The binder covers a mostly helical surface of a DNA starvation/stationary phase protection protein from Paenibacillus. Glutamates are scattered among its nonpolar side chains, and a short loop lies alongside. The starting design is a three-helix minibinder of 67 residues.

Target sequence: MANSEARSTGKTKKSSLEQLLNEQVANLNVLYVKLHNYHWYVKGSNFFRLHAKFEELYNEVSAQMDAIAERMLSLKWNPAASLKEYLELATIQEAGGKEEPQAMVQHLLEDLATLTEAYNEGIPLADKAEDNATSDLLTGYIGSLEKQMWMLRAYLD

Starting binder sequence: QLLTEDEVRAVLRERRRLWRERRAALRSGRSSAEIEARLTELRAQLVPFYVAPTRAAVRLMREVRRE

Predicted structure:
């Protein structure tokens, strides 16, 4: 009898898919703020292009954040929804505040790779759960992020 | 200098370990500043890896995640 109550207190809790999606919500939020930092503080000969590009990116990040969080709610899961939770769960570093434009783009490549890796891991988890809607959602975002990474690599070339 | 695939795996393992330590530090109210500095150092080592073709990078990150 004690074992059944102990098991109900958190040992049989969140699935790997739930944890992964929640970490993505946190990462997308941290990246959203980071992209605003880059958008505001970028300077130099590429200012107009990078200023616009970082805005394009944070709009895409915001859309993914909302879609992932609402997918979690549709599955009866509770997404992280506070700055404290985002910082605790995230695996994306905040902006340092002094990056040159080349470093900004290099750091974004790491961050987009982090997001993409997690989405790729989520596909087989969603498939195993027979959750086609989540699998399709993540598949679309993988394509979008890989396109963004190609463009950022082209900037560095 | 370019890292070998085994060296990239080693750096990615250390990166994943540091992120877990950072989460624990934040949850206990401890400073994460030294952990953040180490993560910055690892990012610098991985720059050539992140500019490589995306599928190879994602594959290695997934392998390390699954450990």
């Amino acid at each position: 009898m004690a074992n059944s109550e102990a098991r109900s207190t958190g040992k049989t809790k969140k699935s790997s898919l739930e944890q992964l999606l929640n970490e993505q919500v946190a990462n997308l939020n941290v990246l959203y703020v980071k992209l605003h930092n880059y958008h505001w503080y970028v300077k130099g000969s590429n200012f107009f292009r990078l200023h616009a590009k970082f805005e394009e990116l944070y709009n895409e990040v915001s859309a993914q954040m909302d879609a992932i969080a609402e997918r979690m709610l549709s599955l009866k899961w509770n997404p992280a929804a506070s700055l404290k939770e985002y910082l605790e769960l995230a695996t994306i570093q905040e902006a340092g505040g002094k990056e040159e434009p080349q470093a900004m783009v290099q750091h974004l490549l790491e961050d987009l790779a982090t997001l993409t890796e997690a989405y790729n891991e989520g596909i087989p988890l969603a498939d195993k759960a027979e959750d086609n809607a989540t699998s399709d959602l993540l598949t679309g975002y993988i394509g979008s992020l890989e396109k963004q990474m190609w463009m950022l690599r082209a900037y560095l070339d | 200098q370019l890292l070998t695939e085994d060296e990239v795996r080693a750096v990615l393992r250390e990166r994943r370990r540091l992120w877990r330590e950072r989460r624990a530090a934040l949850r206990s109210g401890r400073s994460s500043a030294e952990i953040e500095a180490r993560l910055t150092e690892l990012r610098a080592q991985l720059v050539p890896f992140y500019v490589a073709p995306t599928r190879a990078a994602v594959r290695l990150m997934r392998e390390v995640r699954r450990e």

All structures and binding effects here come from computation, not measurement. Each trial makes swaps in the binder and is compared with the reference, the best design up to that point.

The first trial is Trp19His, in the binder's first helix, where the tryptophan lies against the target loop of Ala90, Thr91, Ile92 and Gln93. The binder bearing this swap is predicted to stick far worse than the reference. No reliable bound structure emerges, perhaps because the smaller, more polar ring covers too little of the loop.

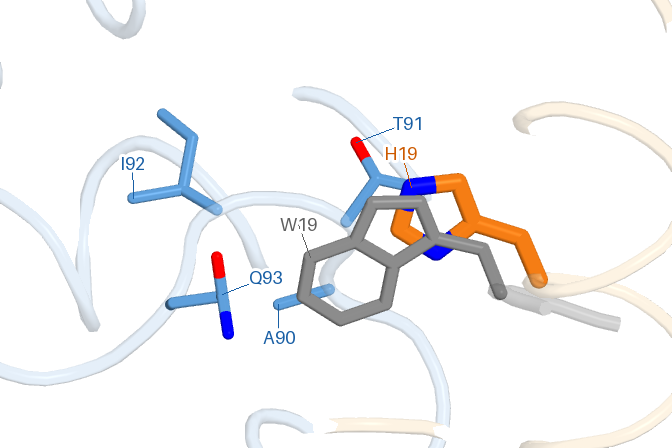
Trp19His beside target Ala90, Thr91, Ile92 and Gln93, with the old side chain gray, the new one orange and target residues blue. Only one of the repeated predictions is pictured each time, with dashes for its possible hydrogen bonds; the text counts only contacts that most of the models share.

Tyr50Ile changes a second-helix residue that rests on target Leu109, Glu110 and Ala113 and hydrogen bonds through its backbone to target Arg153. Were the binder to take it on, the expected result would be a loss of binding. Isoleucine keeps Leu109 and Glu110 but loses Ala113 and the backbone bond, suggesting that a broad ring spans this patch better than a short, branched chain.

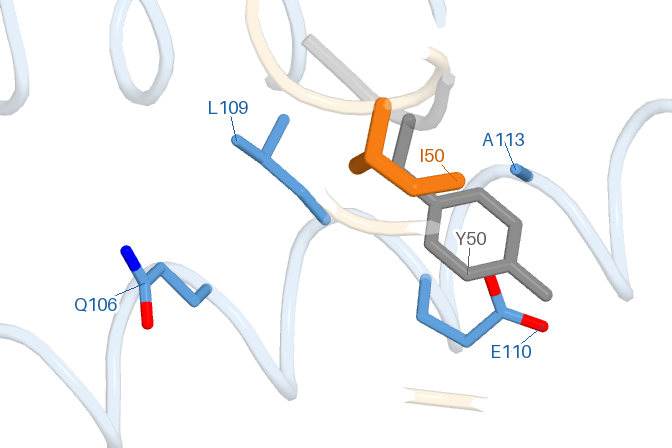
Tyr50Ile with target Gln106, Leu109, Glu110 and Ala113.

The next trial combines Arg23Gln, Arg62Tyr and Arg65Tyr. In the first helix, Arg23 forms a salt bridge with target Glu23, hydrogen bonds to the backbone of Glu88 and Leu89, and leans on Leu89. In the third, Arg62 touches target Asn120, while Arg65 pairs with Glu23 and lies against Glu117 and Glu121. The computed binding call is a large loss. The model cannot place this binder with confidence. Removing so much positive charge opposite an acidic surface is a plausible cause, though no swap can be singled out.

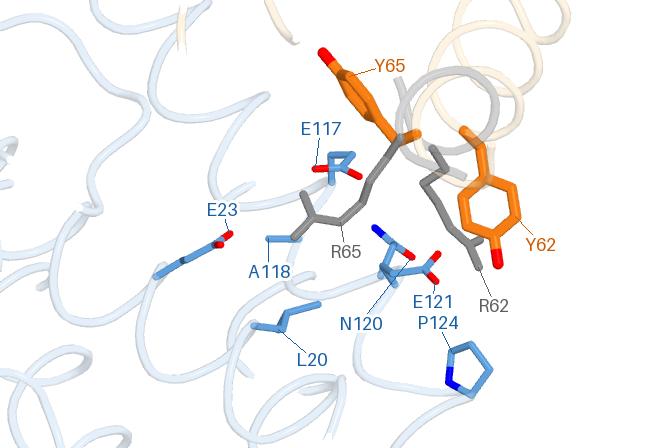
Arg62Tyr and Arg65Tyr, laid onto the reference pose, near target Glu23, Glu117, Asn120 and Glu121.

Arg23Met, Thr40Leu and Arg55Gln come together. Besides replacing Arg23, they remove a second-helix threonine that hydrogen bonds to target Gln93 and a third-helix arginine with no lasting target contact. The prediction: a much worse binder. Its placement is uncertain. Methionine and leucine cannot reproduce the polar bonds they displace, which may account for the combined result.

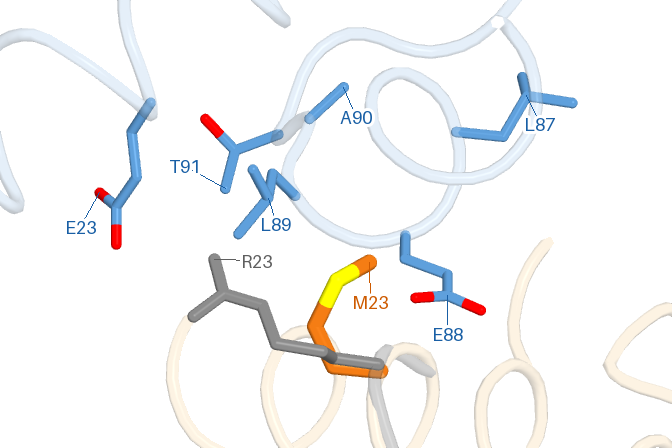
Arg23Met, laid onto the reference pose, near target Glu23, Glu88 and Leu89.

Thr54Gln lengthens a third-helix residue that has no persistent contact with the target. This binder is predicted to hold on far less well than the reference. The glutamine reaches target Glu146 and Met149, hydrogen bonding to the Glu146 backbone, and binder Arg43 gains a salt bridge with target Glu110. However, the binder loses the Arg27 salt bridge to target Glu88 and the Val51 backbone bond to target Arg153. The longer chain may shift the binder's seating, so new contacts need not mean a better fit.

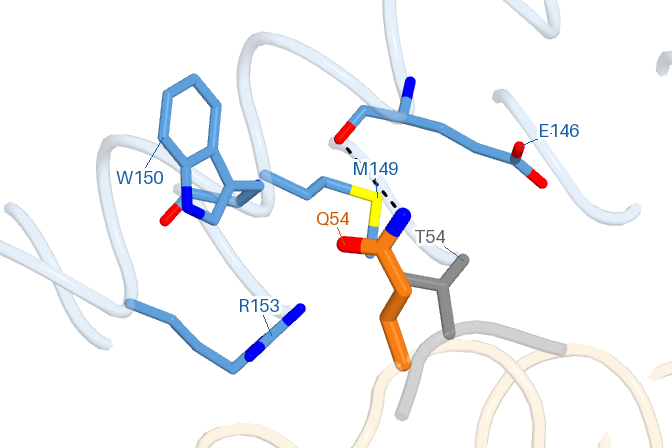
Thr54Gln with target Glu146, Met149, Trp150 and Arg153.

Arg43Met is tried with Ala52Pro and Arg66Lys. Arg43, in the second helix, hydrogen bonds to target His107 and lies against it and Glu110, close to the like charge of Lys34. Ala52 grazes target Arg153, and Arg66 touches target Glu121. Adopting these swaps would bring a large predicted loss of binding. No dependable complex results. The missing arginine chemistry or a proline straining the helix end could each contribute.

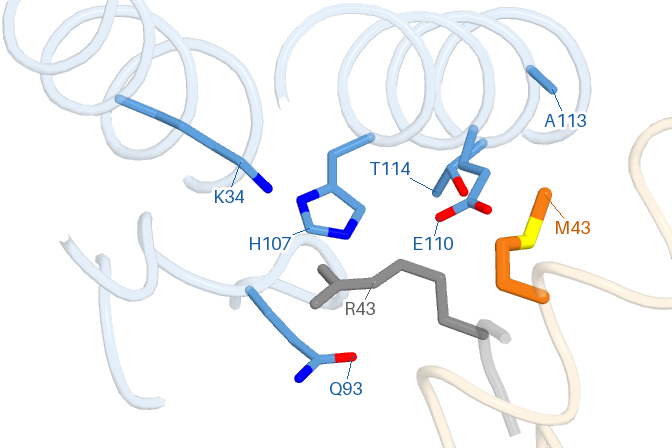
Arg43Met with target Lys34, His107 and Glu110.

Arg65Lys keeps the positive charge that pairs with target Glu23 beside Glu117 and Glu121. The modelled call is a large loss. With no trustworthy structure to inspect, the reason is a guess: arginine's longer reach and flat, multi-donor tip may suit this cluster of glutamates better than a single amine.

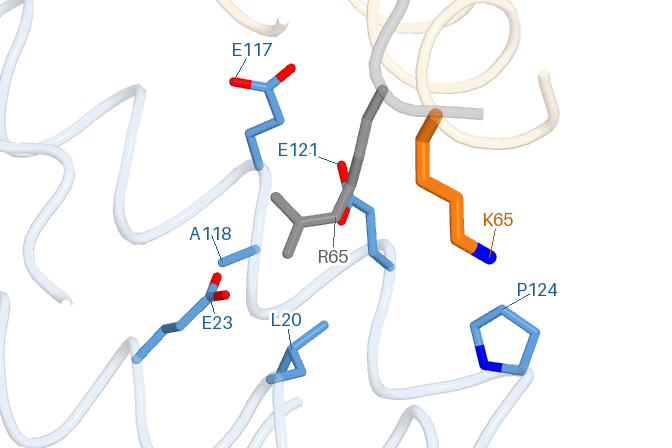
Arg65Lys with target Glu23, Glu117 and Glu121.

Arg23Val alone replaces the arginine that links target Glu23 to the backbone of Glu88 and Leu89. In the model: a far worse binder. It finds no convincing position on the target. Valine, like the glutamine and methionine tried here in combinations, lacks the charge that probably makes this link work.

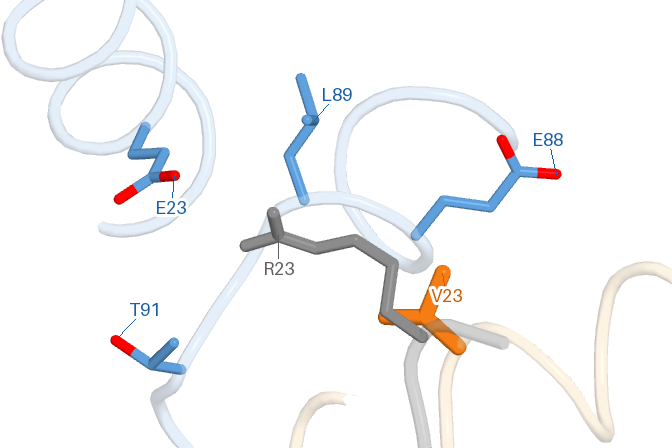
Arg23Val, laid onto the reference pose, near target Glu23, Glu88 and Leu89.

Arg43Leu puts a neutral side chain where arginine bonds to target His107, touches Glu110 and approaches Lys34. The resulting binder is expected to stick far worse than the reference. Its bound arrangement is unresolved. Arginine's polar contacts seem to be worth more than any relief from repulsion by Lys34.

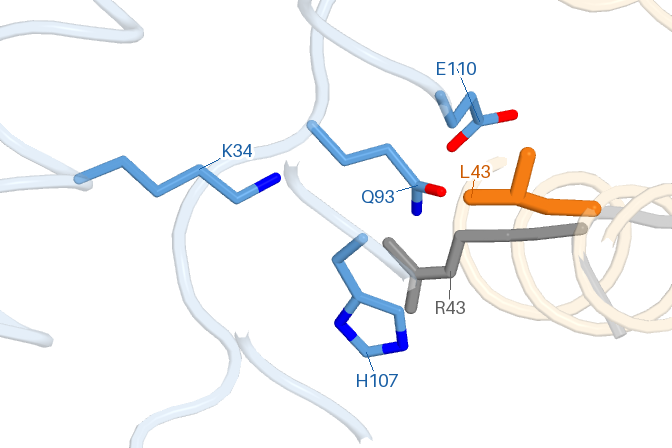
Arg43Leu, laid onto the reference pose, near target Lys34, His107 and Glu110.

Arg43Met, Tyr50Asn and Arg55Tyr together replace the partner of target His107, the ring over target Leu109, Glu110 and Ala113, and an arginine with no regular contact. Were the binder to carry them, predicted binding would fall sharply. No credible complex appears. The shares cannot be separated, but the result fits the earlier losses at positions 43 and 50.

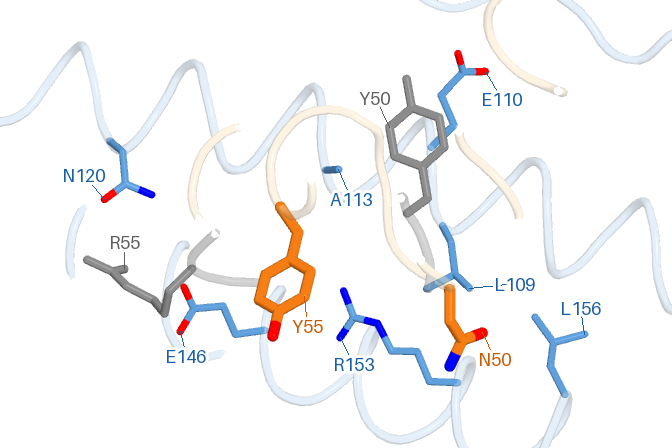
Tyr50Asn and Arg55Tyr, laid onto the reference pose, with target Leu109, Glu110, Ala113 and Arg153.

Val47Ile adds a methylene to a second-helix residue resting on target Gln106. The computed call is a gain, and this design becomes the reference. Isoleucine still sits on Gln106, while the backbone bond from binder Val51 to target Arg153 disappears. Snugger packing is possible, but the contacts do not explain the gain.

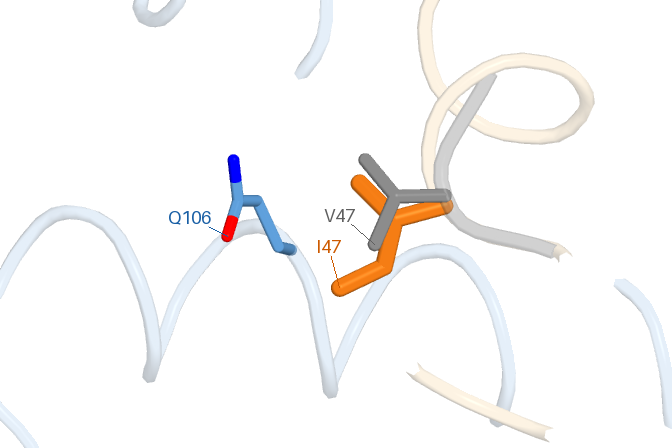
Val47Ile with target Gln106.

Trp19His is now tried with Ile47 in place, again replacing the ring that covers target Ala90 through Gln93. The forecast: a much worse binder. Histidine touches only Thr91. Binder Arg23 loses its contacts with the target's Glu88 backbone and Leu89, and binder Glu36 loses its backbone bond to target Gln93, although binder Arg15 gains a salt bridge to target Glu117. Tryptophan apparently steadies its neighbours as well as covering the loop.

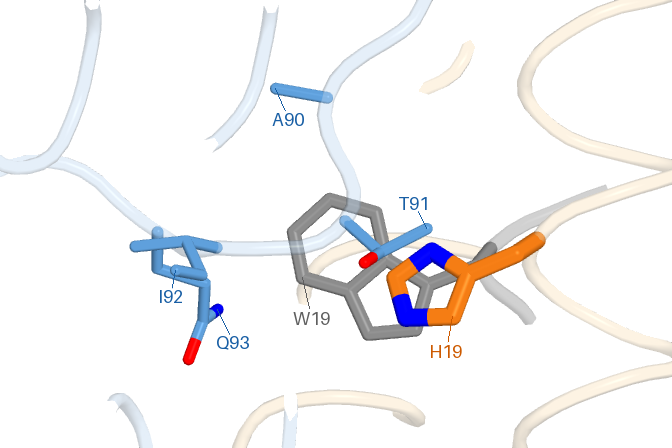
Trp19His with target Ala90, Thr91, Ile92 and Gln93.

The following trial joins Trp19His, facing that loop, to Glu36Asp and Tyr50Phe. In the reference, Glu36 of the second helix bonds to target Gln93 through both backbone and side chain. Tyr50 rests on target Glu110 and Ala113, with a hydrogen bond to Glu110 and a backbone bond to Arg153. This binder is predicted to stick far worse than the reference. Histidine holds only Thr91, bonding to its backbone, and aspartate hardly reaches Gln93. Phenylalanine keeps the packing and backbone bond but not the bond to Glu110. Since Trp19His alone costs heavily, the result says little about its companions.

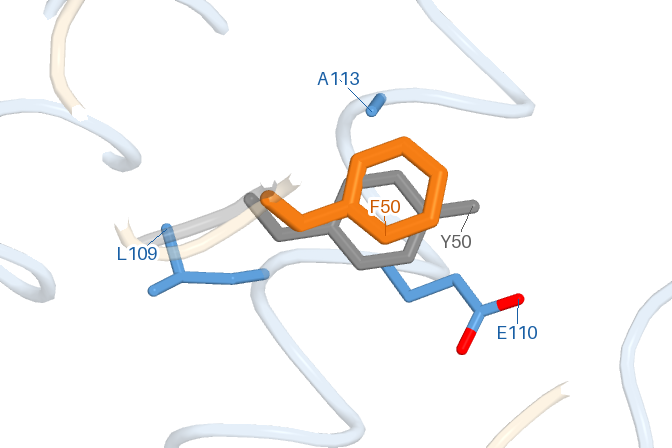
Tyr50Phe with target Leu109, Glu110 and Ala113.

Trp19His, Ile47Val and Tyr50Val shrink the side chains facing the target loop, Gln106, and the Glu110 and Ala113 patch, respectively. Taking them on would mean a large expected loss of binding. The model gives no firm placement, probably because too much packing is removed.

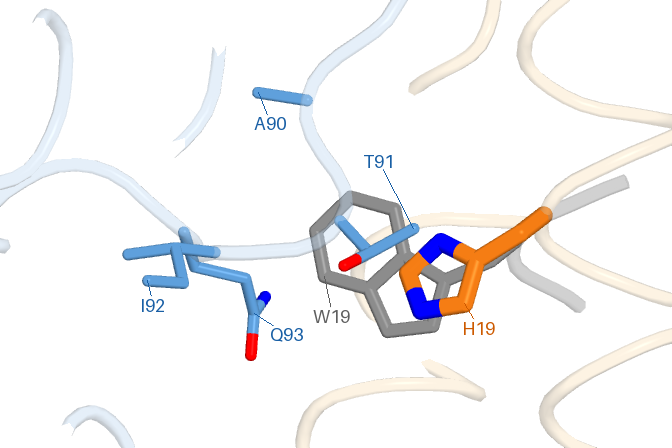
Trp19His with the target loop from Ala90 to Gln93.

Glu36Asp and Tyr50Phe, facing target Gln93 and the Glu110 patch, are next paired with Val58Ile, a third-helix position that only brushes target Glu117. The predicted call is a gain, and all three swaps join the reference. Aspartate retains the backbone bond to Gln93, and phenylalanine covers target Leu109, Glu110 and Ala113 without tyrosine's hydrogen bonds. Isoleucine settles against target Ala113, Thr116, Glu117 and Asn120. Nearby, binder Thr54 gains contact with target Met149 and a hydrogen bond to Arg153, and binder Arg62 bonds to the target's Asn120 backbone. Closer seating of the third helix is a likely reason, though no swap is tested alone.

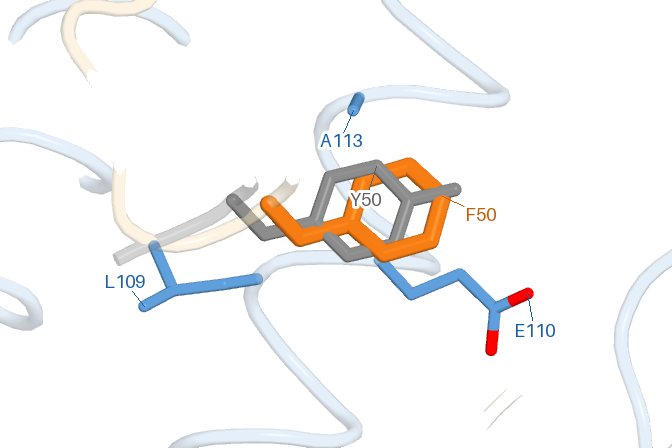
Tyr50Phe with target Leu109, Glu110 and Ala113.

Pro53Asp alters the loop between the second and third helices, where proline makes glancing contact with target Arg153. The prediction: a better binder, which becomes the reference. Aspartate has no stable target contact. Binder Arg27 regains its salt bridge with target Glu88 and binder Val51 meets target Leu156, while binder Arg15, Phe50 and Ile58 lose contact with target Thr114, Leu109 and Asn120, respectively. The effect may be indirect, through a relaxed loop or capping of the third helix.

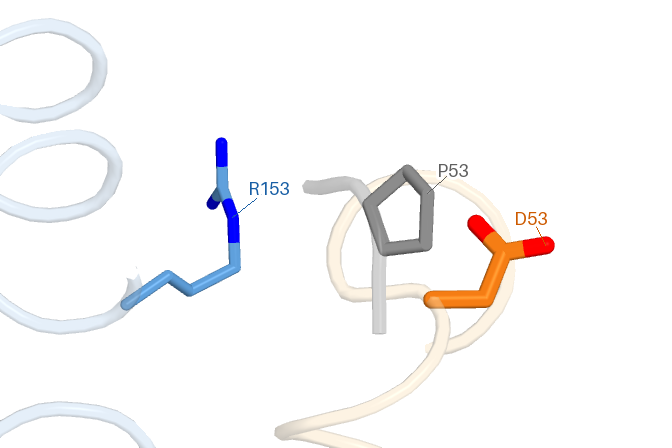
Pro53Asp with target Arg153.

The best design overall carries Glu36Asp, Val47Ile, Tyr50Phe, Pro53Asp and Val58Ile. It is predicted to bind far better than the starting design, with a confidently modelled interface.

Final binder sequence: QLLTEDEVRAVLRERRRLWRERRAALRSGRSSAEIDARLTELRAQLIPFFVADTRAAIRLMREVRRE

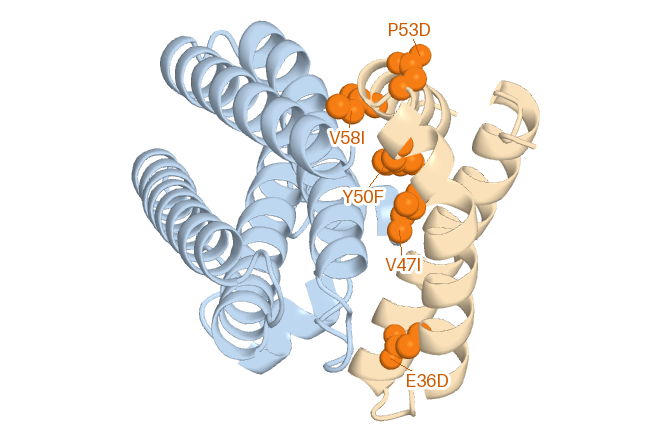
The final complex, with the target pale blue, the binder pale orange and side chains that differ from the start as orange spheres.

The predictions favor a binder with a large aromatic, Trp19, on the target loop from Ala90 to Gln93, and with arginines at positions 23, 43 and 65. In the final model, Arg23 pairs with target Glu23, Arg43 bonds to target His107, and Arg65 pairs with target Glu117. Binder arginines 15, 27, 62 and 66 also meet target glutamates, though none is tested alone.

They also favor modest additions of nonpolar bulk: isoleucine at 47 against target Gln106 and, with less direct evidence, at 58 against target Ala113 and Thr116. Position 50 appears to need a ring over target Glu110 and Ala113, with the hydroxyl optional. Aspartate is preferred to proline at 53, and threonine to glutamine at 54, beside target Met149 and Arg153. The changes to avoid are shrinking either aromatic, neutralizing Arg23 or Arg43, and treating lysine as a substitute for Arg65.